Scientist: What is the target, and where does the minibinder sit on it?

Colleague: It is the protein component of ribonuclease P from Betaproteobacteria. The site spans helices, a strand and loops, with many lysines and arginines around a hydrophobic patch. Every structure and outcome here is computed, not measured.

Scientist: The target sequence is: MNFKFPSELRLLKTDDFSSVFNFRKRISGATLVINYRNNPLQYARLGLVVSKKVAKLSVDRNYMRRVLKELFRRNKANFSHLDLVIRPQKPFSHKNFNEIVQEFDMLIGKLKNK

The starting binder, 76 residues long, is: MDLSKLTEEQREVFELFLAYLLTGNPKYLERAREFVRKYGLEPIDALYDYVAEKHGDLVAAIVAEIYYDVFEEVMQ

Modelled complex:
């Protein structure tokens, strides 16, 4: 099976992001914040928010985007009833990749119990 | 706020992207992909600053993520 990240799994409209934020469900760790809402679909959707206030350089923001998209892709079956908006609240790099994976795993464990 | 820093090709992609966001019509997104592919464009941080000044940082980050997805799809 192709492991590509198809567009139907992405939040592609600003109204979708607004709807997730207005639902007011949130969990967070040391680095990541996840806002979420139930969706009536049989698959999860992902939005990212990677602010210049968190990382000035686009190469650093792009690294974080790629990592978060990959972690979502690996785990999407675990939260197929949710729209997620994931936002780093401080920068991370390859130097703390393992910490980010551990945090993500903890956060998705909390989402499974929802 | 200074759109004069964009090339004509960069501005066209930004306008096609905004048309997609406003209308939901996939033809605009398809045309944006074609322009990015044809001209070898990279995402432009000036668009982030433009949206942030008009609408705030959170809105800019959201719009930028949708915008960057266009470029990522073409590059893959």
């Amino acid at each position: 099976m192709n492991f590509k990240f198809p567009s139907e799994l992405r939040l592609l409209k600003t109204d979708d992001f607004s709807s997730v934020f207005n639902f007011r469900k949130r969990i967070s760790g040391a680095t990541l914040v996840i806002n979420y809402r139930n969706n009536p679909l049989q698959y999860a959707r992902l939005g990212l928010v990677v602010s210049k206030k968190v990382a000035k350089l686009s190469v650093d923001r792009n690294y974080m985007r790629r990592v978060l998209k990959e972690l979502f892709r690996r785990n999407k079956a675990n939260f197929s009833h949710l729209d997620l908006v994931i936002r780093p609240q401080k920068p991370f790099s390859h130097k703390n990749f393992n910490e980010i994976v551990q945090e993500f795993d903890m956060l998705i464990g909390k989402l499974k119990n929802k | 706020m200074d759109l004069s820093k964009l090339t004509e090709e960069q501005r066209e992609v930004f306008e096609l992207f905004l048309a997609y966001l406003l209308t939901g019509n996939p033809k605009y997104l398809e045309r944006a992909r074609e322009f990015v592919r044809k001209y070898g464009l990279e995402p432009i941080d000036a668009l982030y600053d433009y949206v942030a000044e008009k609408h705030g940082d959170l809105v800019a980050a959201i719009v930028a993520e949708i915008y960057y997805d266009v470029f990522e799809e073409v590059m893959q």

The first round is E72->D, in binder helix 4. What does shortening this acid do?

Colleague: E72 forms a salt bridge with target K69. The substitution ranks worse, and its pose is uncertain. Aspartate keeps the charge with less reach, but the contacts cannot establish that as the cause. The start remains the working design, which changes only when a variant beats it.

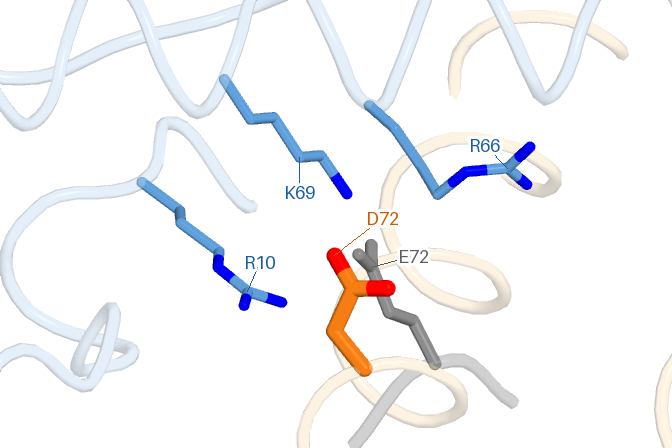
E72->D laid onto the earlier pose, with the old side chain gray, the new one orange, and target R10, R66 and K69 blue. Each close-up shows one of several predicted models, with close polar atoms joined by dashes; only those that persist from model to model count as bonds in the text.

Scientist: What about D57->I, in the same helix?

Colleague: D57 hydrogen-bonds to target S51 and rests against target K53. The change is predicted to be very harmful, leaving no reliable placement for the binder. Isoleucine's side chain cannot hydrogen-bond, and it probably suits this polar, positive loop poorly.

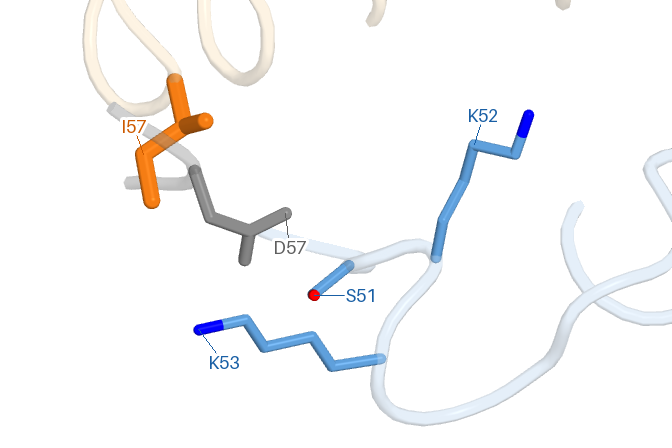
D57->I overlaid on the earlier pose, with target S51, K52 and K53.

Scientist: And Y20->M, in binder helix 1?

Colleague: Y20 only grazes target L12. The variant comes out far behind in the prediction, with no dependable pose. So slight a contact hardly explains that; perhaps the ring supports the binder's own fold.

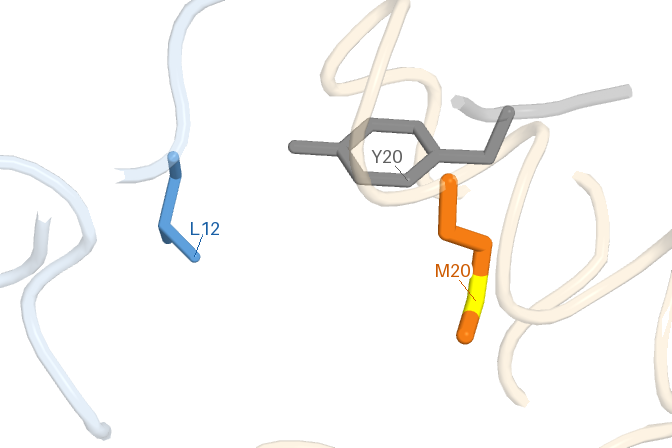
Y20->M beside target L12.

Scientist: How does F71->Y fare, in binder helix 4?

Colleague: F71 has no lasting contact with the target. The substitution ranks far better and enters the working design. Y71 makes no consistent contact either, but the pose shifts: binder L21 now meets target K13 and T14, and binder L58 meets target V49. The benefit seems indirect, possibly arising from how the binder's helices settle together.

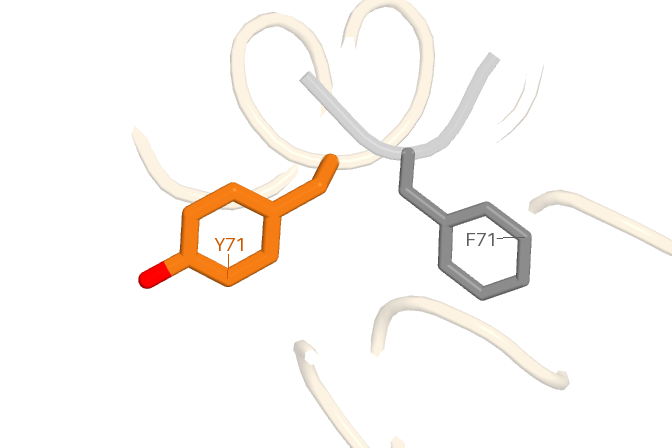
F71->Y, with no target residue near enough to be drawn.

Scientist: Next is Y48->F, in binder helix 3. What does that tyrosine touch?

Colleague: It lies against target S51 and K52 and hydrogen-bonds to the backbone of K52. Phenylalanine is expected to reduce affinity sharply, and the binder's position becomes unclear. Since only the hydroxyl is removed, its hydrogen bond is probably an important anchor on this loop.

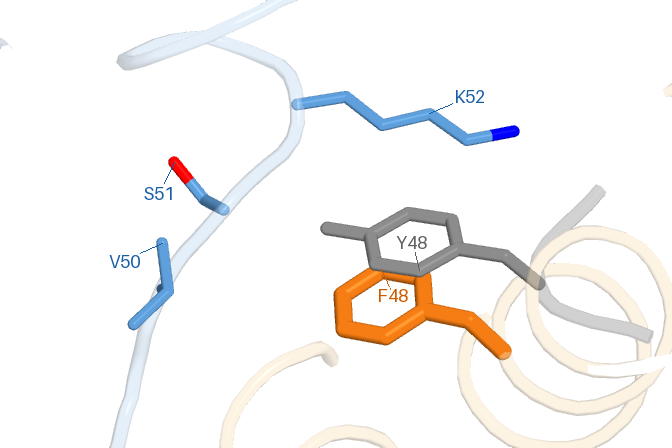
Y48->F with target V50, S51 and K52.

Scientist: What happens next door, with D49->L?

Colleague: Binder D49 makes a salt bridge with target K52. The variant ranks far worse, and no trustworthy pose emerges. Leucine has a similar branched shape without the charge, which suggests that pairing with the lysine is what matters.

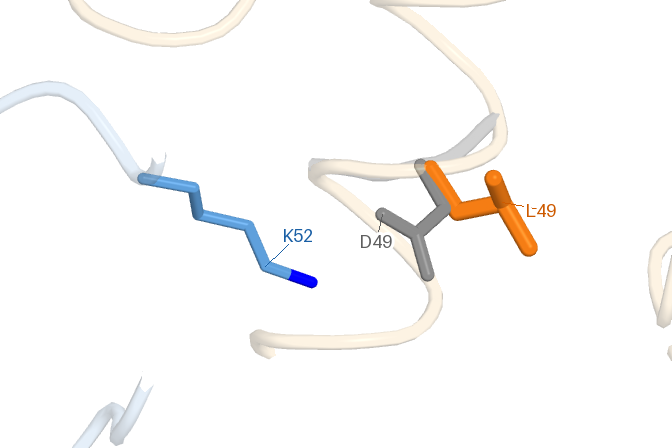
D49->L placed on the earlier pose, with target K52.

Scientist: And Y68->E, in binder helix 4?

Colleague: Y68 sits against target N62 and R65. Glutamate is predicted to be very harmful, and the complex has no clear arrangement. An acid might seem a natural partner for so basic a surface, but it likely cannot replace the broad packing face of the ring.

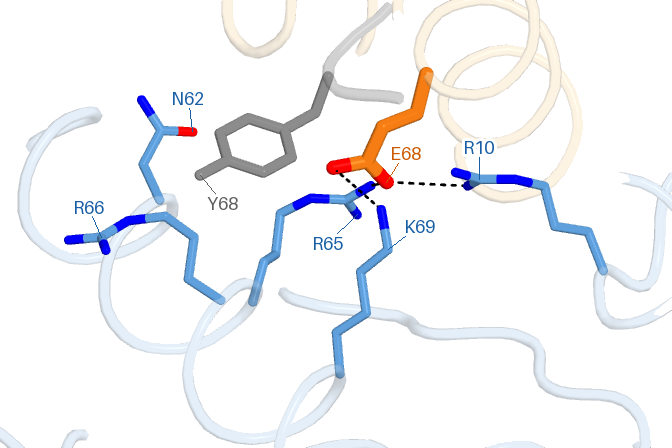
Y68->E among target R10, N62, R65, R66 and K69.

Scientist: What does A61->L do in that helix?

Colleague: Binder A61 touches target V49. The substitution comes out behind in the prediction. Leucine still touches that valine, but the pose shifts. Binder L41 picks up target S58 and V59, and binder L58 picks up target F17. Meanwhile binder L21 leaves target K13, and binder Y48 loses its packing against target S51 and its hydrogen bond to the target K52 backbone. The extra bulk may lever the binder away from that loop.

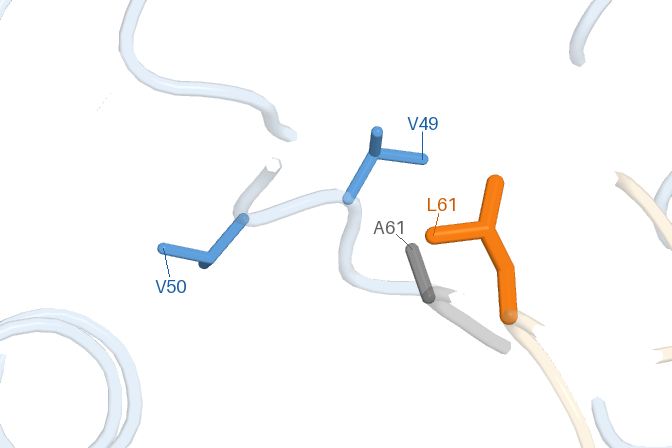
A61->L next to target V49 and V50.

Scientist: How about L22->Y, in binder helix 1?

Colleague: L22 just brushes target T14. Tyrosine is expected to enhance affinity, and it joins F71->Y in the working design. Y22 now packs against that threonine, probably because the longer ring spans a gap that leucine scarcely crosses.

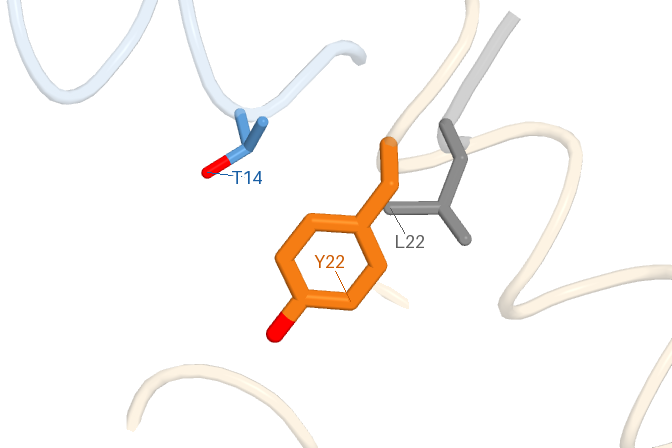
L22->Y beside target T14.

Scientist: This round returns to binder position 68, with Y68->L. How does it compare with the working design?

Colleague: Y68 still lies against target N62 and R65. The variant ranks worse. Leucine keeps the contact with R65 but not with N62, and binder D45 stops packing against target K52. Taken with the glutamate result, this suggests that a hydrophobic side chain does part of the job, while tyrosine covers the target helix more fully.

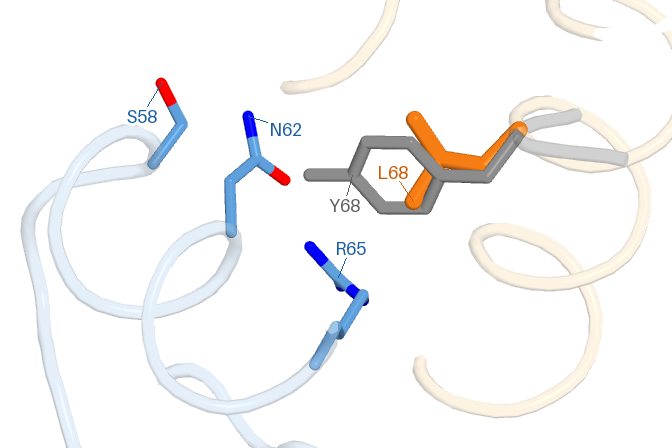
Y68->L with target S58, N62 and R65.

Scientist: What about D45->S, in binder helix 3?

Colleague: D45 forms salt bridges with target K52 and R61 and also packs against that lysine. Serine comes out far behind in the prediction, without a settled pose. A short, neutral side chain presumably cannot stand in for a carboxylate between these positive groups.

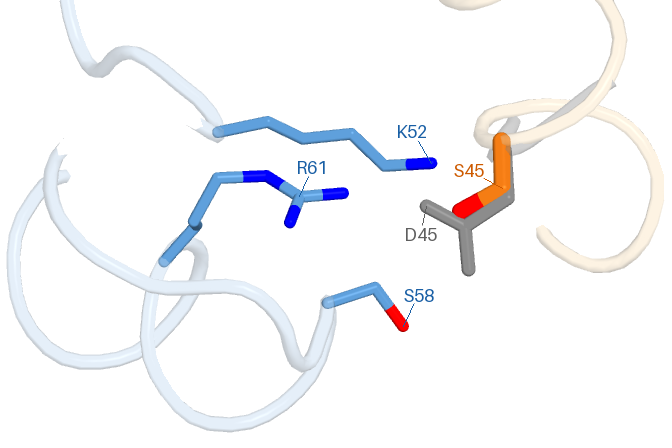
D45->S superimposed on the earlier pose, with target K52, S58 and R61.

Scientist: And L58->A, in binder helix 4?

Colleague: L58 nestles against target F21 and V49. The substitution is predicted to be very harmful. Alanine keeps no stable contact with the target. Binder L21 also loses its packing and backbone hydrogen bond with target T14, and binder D45 its packing with target K52. Leucine probably fills the hydrophobic patch in a way that steadies the surrounding interface.

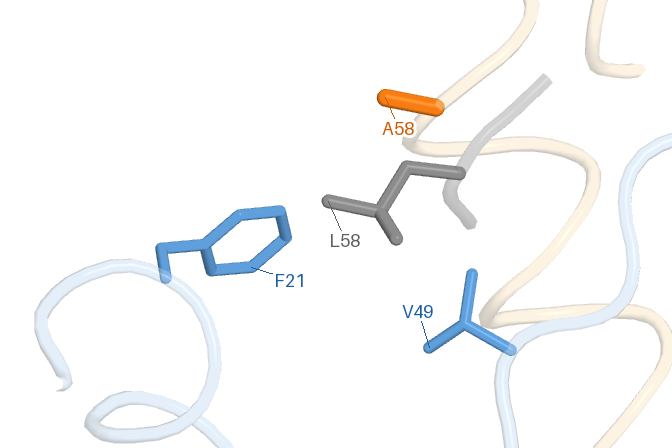
L58->A facing target F21 and V49.

Scientist: What does L21->A do, in binder helix 1?

Colleague: L21 leans on target K13 and T14, and its backbone hydrogen-bonds to the backbone of T14. The variant ranks better and becomes the working design. Alanine keeps the hydrogen bond, which needs no side chain, while binder V59 and I62 gain contact with target T14. The smaller residue may let that threonine settle against binder helix 4.

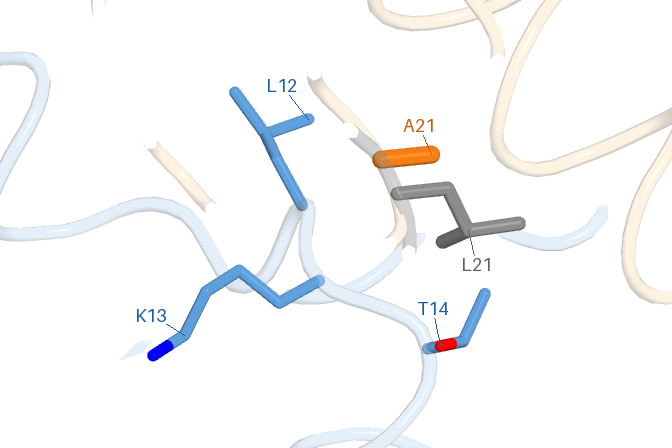
L21->A with target L12, K13 and T14.

Scientist: How does binder position 57 respond to D57->P?

Colleague: D57 still hydrogen-bonds to target S51 and touches target K53. Proline is expected to reduce affinity greatly. It makes no persistent target contact, and binder Y48 no longer packs against target S51. Both isoleucine and proline lack the carboxylate, so losing its polar interaction is the likeliest shared cause.

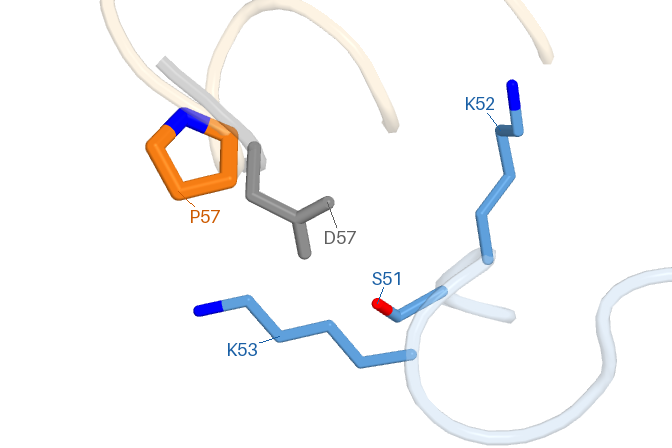
D57->P near target S51, K52 and K53.

Scientist: And E72->W, toward the end of binder helix 4?

Colleague: In the working design, E72 forms salt bridges with target R65 and K69. Tryptophan is predicted to be harmless, ranking about the same, and is not carried forward. It only skims target M1, and binder D69 loses its salt bridge with target R65. The charge at binder position 72 therefore looks dispensable here, and the contacts do not explain why aspartate ranks worse in the starting design.

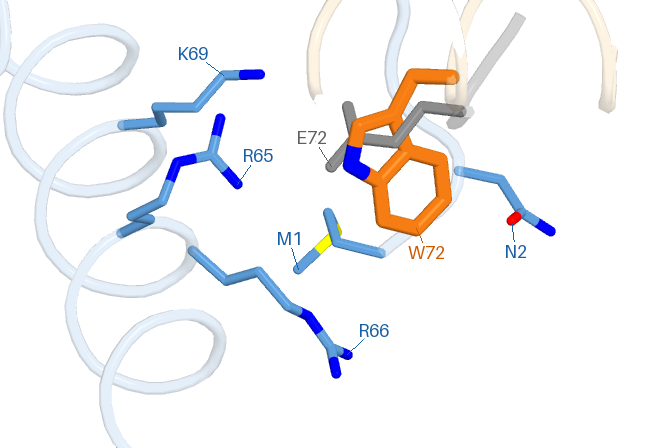
E72->W with target M1, N2, R65, R66 and K69.

Scientist: What about E65->R, in the same helix?

Colleague: Binder E65 forms salt bridges with target R10 and R65 and packs against target L48 and R65. The substitution ranks worse, so the glutamate stays. The binder takes a different pose, where its new arginine lies against target F23, R45 and V85, hydrogen-bonds to the backbone of target R45 and L84, and sits near the like charges of target R37 and R45. Repulsion from the glutamate's former partners plausibly displaces it.

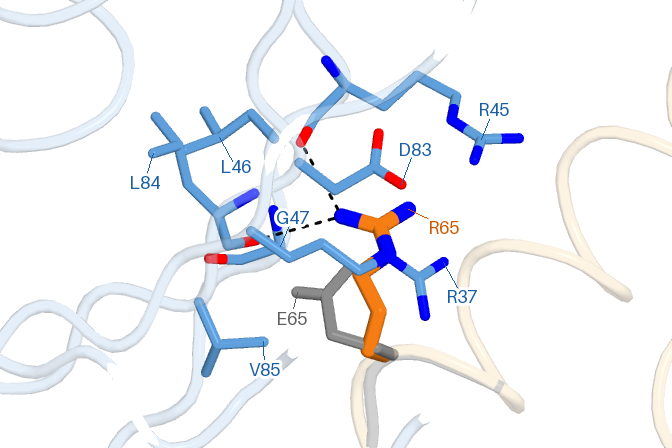
E65->R with the old binder laid onto the new pose, near target residues including R37, R45, L84 and V85.

Scientist: Which design is best overall?

Colleague: The one carrying L21->A/L22->Y/F71->Y. It ranks far better than the start, and its interface is predicted with confidence. Its sequence is: MDLSKLTEEQREVFELFLAYAYTGNPKYLERAREFVRKYGLEPIDALYDYVAEKHGDLVAAIVAEIYYDVYEEVMQ

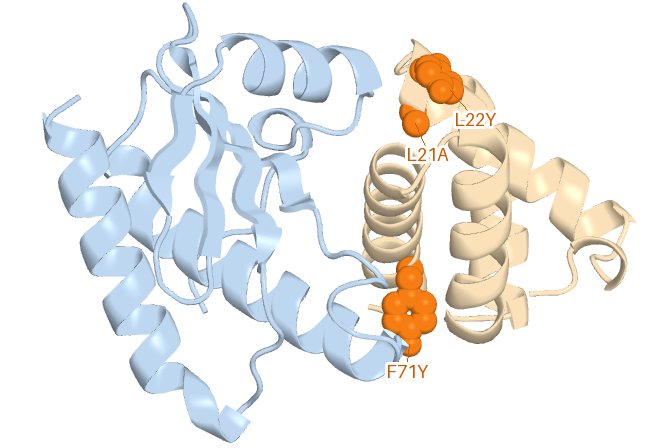
The whole final complex, with the target pale blue, the binder pale orange and the side chains of L21->A/L22->Y/F71->Y as orange spheres.

Scientist: So what does this target want from a binder?

Colleague: The predictions favor well-placed acids around a closely fitted hydrophobic center. Along the target loop from S51 to K53, they favor aspartates at binder positions 45, 49 and 57, with D45 also reaching target R61, and a tyrosine at binder position 48 for its hydroxyl. Binder E65 pairs with target R10 and R65. Binder D69 shares those partners, though no round tests it.

In the center, they favor leucine at binder position 58 against target F21 and V49, with a small residue at 61. Binder I62 and I66, also untested, cover target F17 and L12 respectively. Tyrosine at binder position 68 suits target N62 and R65. Around target T14, the preference is for alanine at binder position 21 and tyrosine at 22. Tyrosines at binder positions 20 and 71 are favored too, despite little or no direct contact.

The predictions argue against neutralizing the acids facing the loop, reversing the charge at binder position 65, trimming L58, crowding position 61 or replacing the ring at 68. Negative charge is not favored everywhere: binder position 72 tolerates tryptophan, and an acid at 68 ranks far worse than tyrosine.